The binder covers a surface made mostly of loops, with arginines beside exposed hydrophobic side chains and short helical stretches at the edges. It belongs to a rhodanese domain-containing protein from Pseudomonadota.

Target sequence: MRTLTLAALVLLCTGCTLHPTEVQKTPVRPDQAVVFDIDGTLTPRPRSIFTPREDAATAVRRFADQGYKIIYLSARVRSLQSGIPEWLAEHGFPEGSIHVPQSHADSADHAAFKTRILQRYQQNGWHFVAAYGDSSTDFEAYAAVGIDKSRVYALQRAGQSTCQPGPWRECLASWTEHLASLATPDMVSQ

Starting binder, 65 residues: MDEISKEDLEKILKLLKKQHGDFDLKDAKVYFKDNLVVVKIGDKFFIIDGDEDISEEELRKIFGI

All structures and binding outcomes here come from computation, not measurement. Each variant edits the current lead, initially the starting binder, and is compared with it.

## Variant 1: position 52

Against the target, valine in place of Glu52 makes for a far worse predicted binder. This loop glutamate forms a salt bridge with target Arg78 and hydrogen bonds with that residue's backbone and Ser107. Valine only rests against target Val77 and Ser107, so the lost polar bonds probably explain the drop.

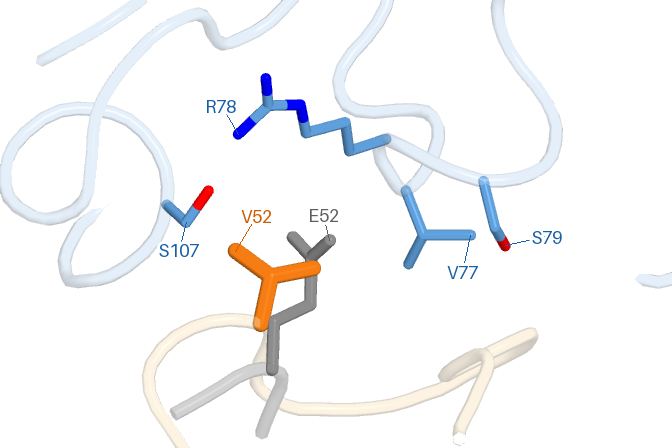
Valine in place of Glu52 near target Val77, Arg78 and Ser107, with the old side chain gray, the new one orange and target residues blue. These views use one predicted model apiece and draw its polar contacts as dashes; some don't hold up in repeat predictions, and the text doesn't count them.

## Variant 2: position 52

With lysine in place of Glu52, the binder is predicted to bind more weakly. Lysine gives up the glutamate's bonds and only grazes target Ser107. Its positive charge likely suits the neighborhood of target Arg78 poorly.

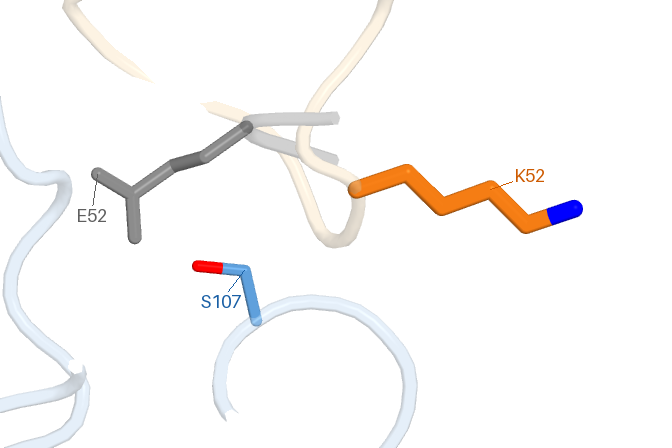
Lysine in place of Glu52 near target Ser107, with the old binder overlaid on the new pose.

## Variant 3: positions 3 and 48

Leucine in place of Glu3, plus glutamate in place of Ile48, is expected to weaken the complex greatly. No reliable binding arrangement emerges. Glu3 only brushes target Arg45, whereas Ile48, on the third strand, packs against target Leu80. Putting charge into that hydrophobic contact is a plausible cause, though neither edit is tested alone.

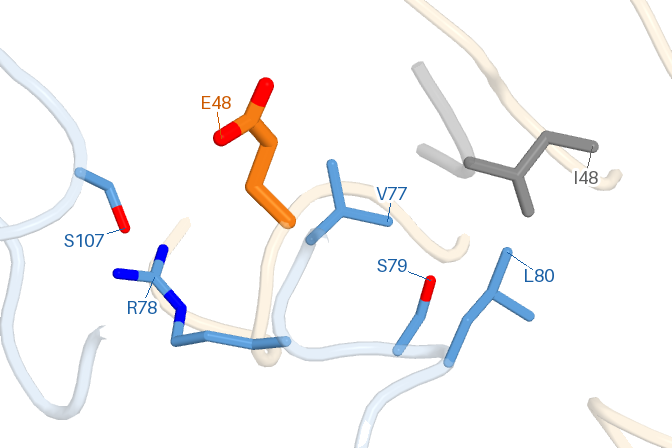
Glutamate in place of Ile48 near target Arg78, Ser79 and Leu80, with the variant overlaid on the earlier pose.

## Variant 4: position 37

Glutamate in place of Val37 makes for a worse binder in the prediction. On the second strand, a glancing contact with target Arg47 becomes a salt bridge, which does not explain the decline. Valine may simply suit the strand better.

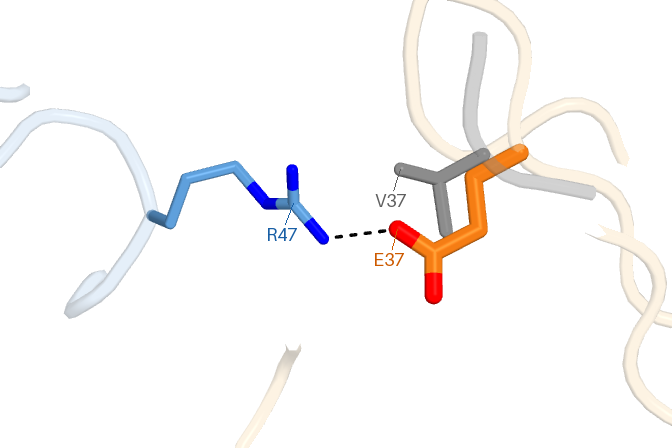
Glutamate in place of Val37 beside target Arg47.

## Variant 5: positions 2 and 3

With methionine in place of Asp2 and aspartate in place of Glu3, predicted binding is about as strong as before. Position 2 loses its backbone hydrogen bond to target Arg47, while Asp3 gains packing and a salt bridge there. The changes may offset each other, and neither is kept.

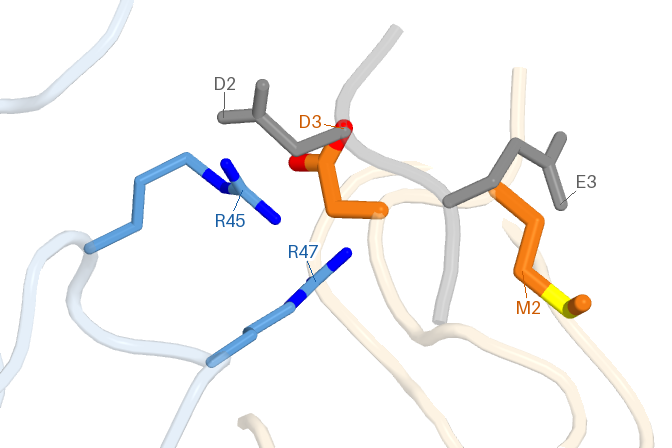
Methionine in place of Asp2 and aspartate in place of Glu3, near target Arg45 and Arg47.

## Variant 6: positions 15 and 49

Tyrosine in place of Leu15, with tryptophan in place of Asp49, is expected to weaken the complex. Tyr15, on the first helix, keeps leucine's packing against target Leu80 and Gly83 and adds hydrogen bonds to Ser82 and Gly83, though binder Gln19 stops packing against Ser82. Trp49 still touches target Arg47 but loses the salt bridge. Either edit could be responsible.

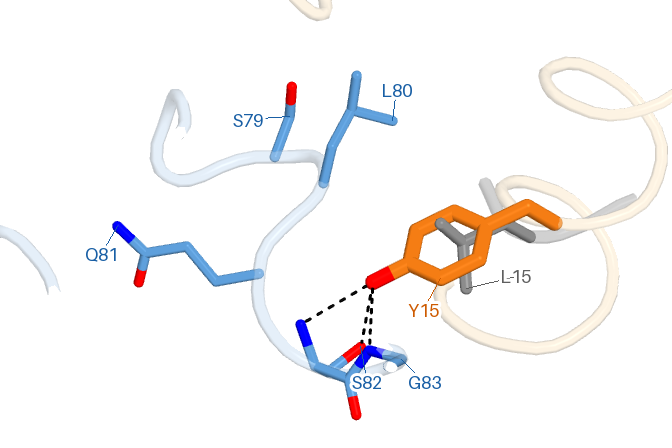
Tyrosine in place of Leu15 beside target Leu80, Ser82 and Gly83.

## Variant 7: positions 48 and 53

Valine in place of Ile48 and asparagine in place of Asp53 make for a better predicted binder. Val48 preserves the contact with target Leu80. Asn53 keeps aspartate's contacts with target His104 and adds a hydrogen bond to its backbone, perhaps because an amide can donate as well as accept. Binder Asp2 and Glu52 also gain packing against target Arg47 and Ser107, respectively. The credit is shared, and both edits enter the current lead.

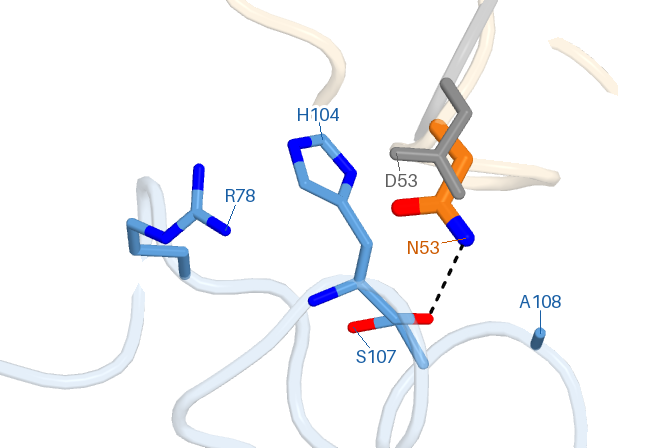
Asparagine in place of Asp53 near target Arg78, His104 and Ser107.

## Variant 8: position 35

With glutamate in place of Asn35, modelled binding stays about the same. Both residues hydrogen-bond to target Arg47 through their own backbone, so the side chain probably matters little. Asn35 stays.

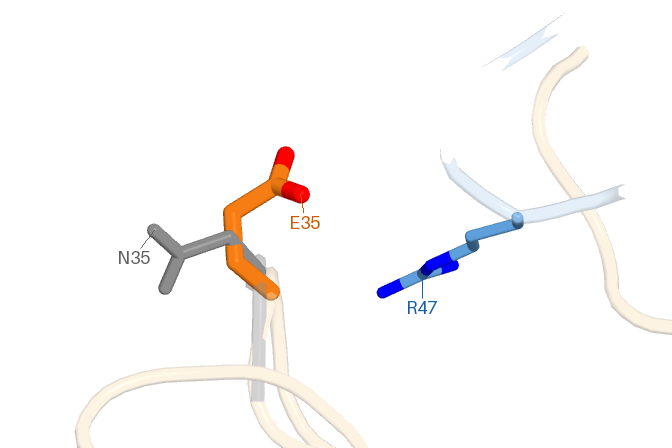
Glutamate in place of Asn35 beside target Arg47.

## Variant 9: positions 2 and 49

Glutamate in place of both Asp2 and Asp49 is expected to weaken the complex. Position 2 loses its salt bridge to target Arg45 and its hydrogen bonds with Arg47. Position 49 keeps its salt bridge to Arg47 but loses the packing, and binder Asn35 loses its bond there too. The charges are unchanged, so the longer side chains seem to fit less well.

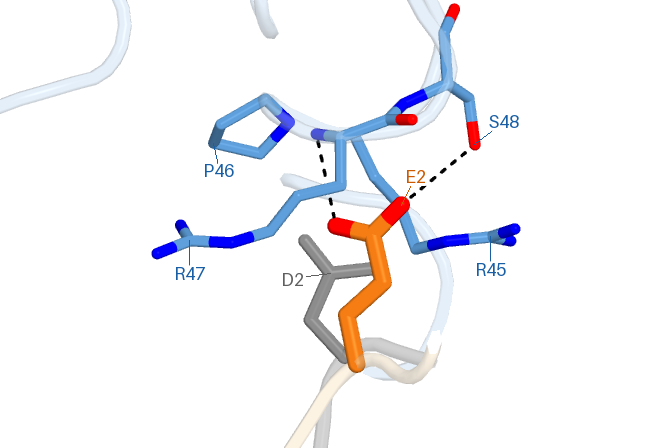
Glutamate in place of Asp2 near target Arg45 and Arg47.

## Variant 10: position 18

Tyrosine in place of Lys18 makes for a worse predicted binder. The lysine reaches from the first helix to pair with target Glu86, while tyrosine finds no lasting contact. Binder Leu15 also slips off target Gly83, suggesting that the salt bridge helps seat the helix.

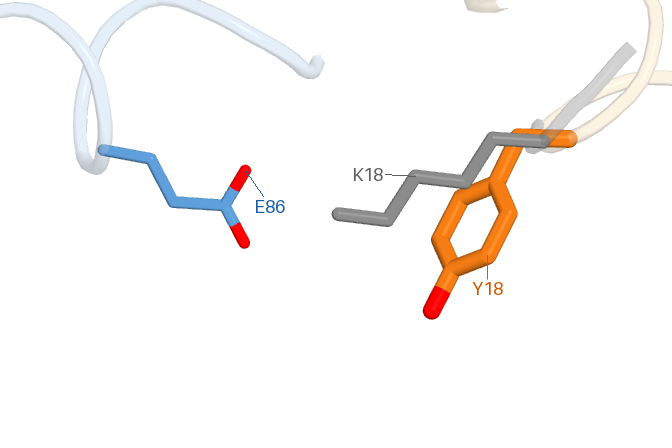
Tyrosine in place of Lys18 near target Glu86.

## Variant 11: position 52

With aspartate in place of Glu52, the binder is predicted to bind more strongly. In the current lead, Glu52 hydrogen-bonds to target Ser107 and the Arg78 backbone but no longer forms its salt bridge. Aspartate gives up some packing, keeps both bonds, restores the bridge and adds a hydrogen bond from its own backbone to Arg78. The shorter acid apparently fits better, and it joins the current lead.

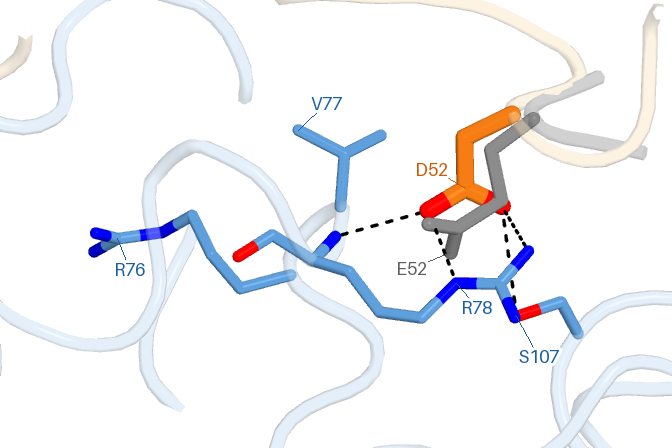
Aspartate in place of Glu52 among target Val77, Arg78 and Ser107.

## Variant 12: positions 8 and 53

Glutamate in place of Asp8, with phenylalanine in place of Asn53, is expected to weaken the complex. Glu8 leaves target Phe50 for polar bonds with Arg45 and Ser48. Phe53 lies against target Arg78, Ser103, His104 and Ser107 but cannot make asparagine's hydrogen bonds to Arg78 and His104. That loss may outweigh the packing, although the edits are not separated.

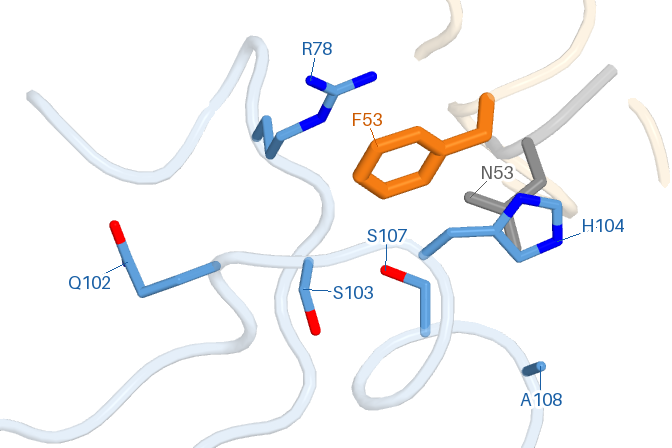
Phenylalanine in place of Asn53 near target Arg78, Ser103, His104 and Ser107.

## Variant 13: positions 5 and 51

Threonine in place of Ser5 and glutamate in place of Asp51 make for a worse predicted binder. Neither loop position holds a steady contact beforehand, and afterward Glu51 merely skims target Ser107. The contacts leave this result unexplained.

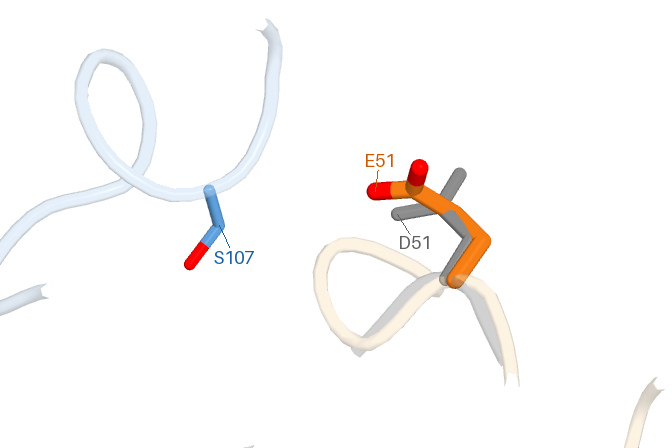
Glutamate in place of Asp51 near target Ser107.

## Variant 14: position 51

With only glutamate in place of Asp51, predicted binding is again weaker, so this edit could account for the previous result. Neither acid holds on to the target, though distant binder Asp2 loses its packing against target Arg45. Asp51 may help shape the loop carrying Asp52 and Asn53.

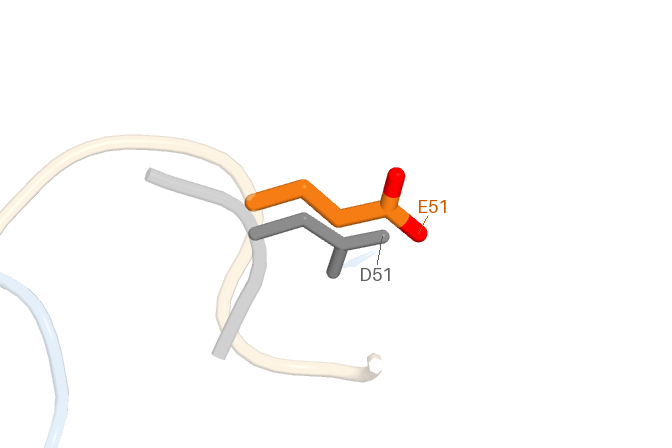
Glutamate in place of Asp51, with no target residue close enough to draw.

## Variant 15: positions 11 and 15

Glutamate in place of Lys11, with phenylalanine in place of Leu15, is expected to leave the complex about as stable. Position 11 touches target Phe50 with either charge, and Phe15 adds Phe50 to leucine's contacts. However, binder Asp8 shifts from Phe50 to target Ser48, and Asp2 loses packing against target Arg45 and Arg47. Gains and losses may balance, and neither edit is kept.

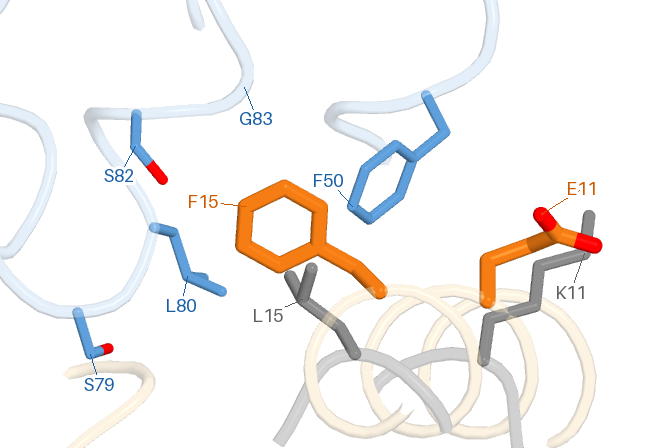
Glutamate in place of Lys11 and phenylalanine in place of Leu15, near target Phe50, Leu80 and Gly83.

## What this target wants

The best design is variant 11, with valine in place of Ile48, aspartate in place of Glu52 and asparagine in place of Asp53. It is predicted to bind far better than the start, with a confidently modelled interface.

Final sequence: MDEISKEDLEKILKLLKKQHGDFDLKDAKVYFKDNLVVVKIGDKFFIVDGDDNISEEELRKIFGI

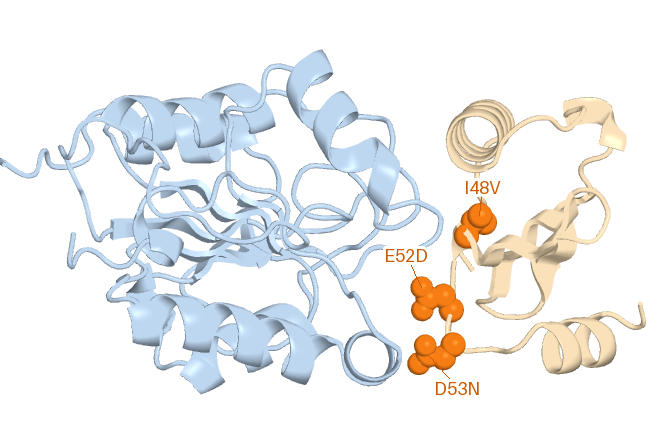
The final complex, with the target pale blue, the binder pale orange and side chains that differ from the start as orange spheres.

The predictions favor short acids facing the target's arginines: binder Asp52 at Arg78, Asp49 at Arg47 and Asp2 at Arg45. Position 52 has the clearest evidence, with aspartate ahead of glutamate and both ahead of lysine and valine. They also favor a positive charge at binder position 18, opposite target Glu86.

Binder Ile12, Leu15 and Val48 provide hydrophobic cover for target Phe50 and Leu80, while Asn53 hydrogen-bonds to target His104 and Arg78. The preferences for a nonpolar residue at 48 and an amide at 53 rest on paired edits, as do those at 2 and 49.

The predictions argue against lengthening Asp51, placing an acid at 37, or trading established polar bonds for bulk. An extra salt bridge or a larger contact patch does not by itself improve predicted binding here.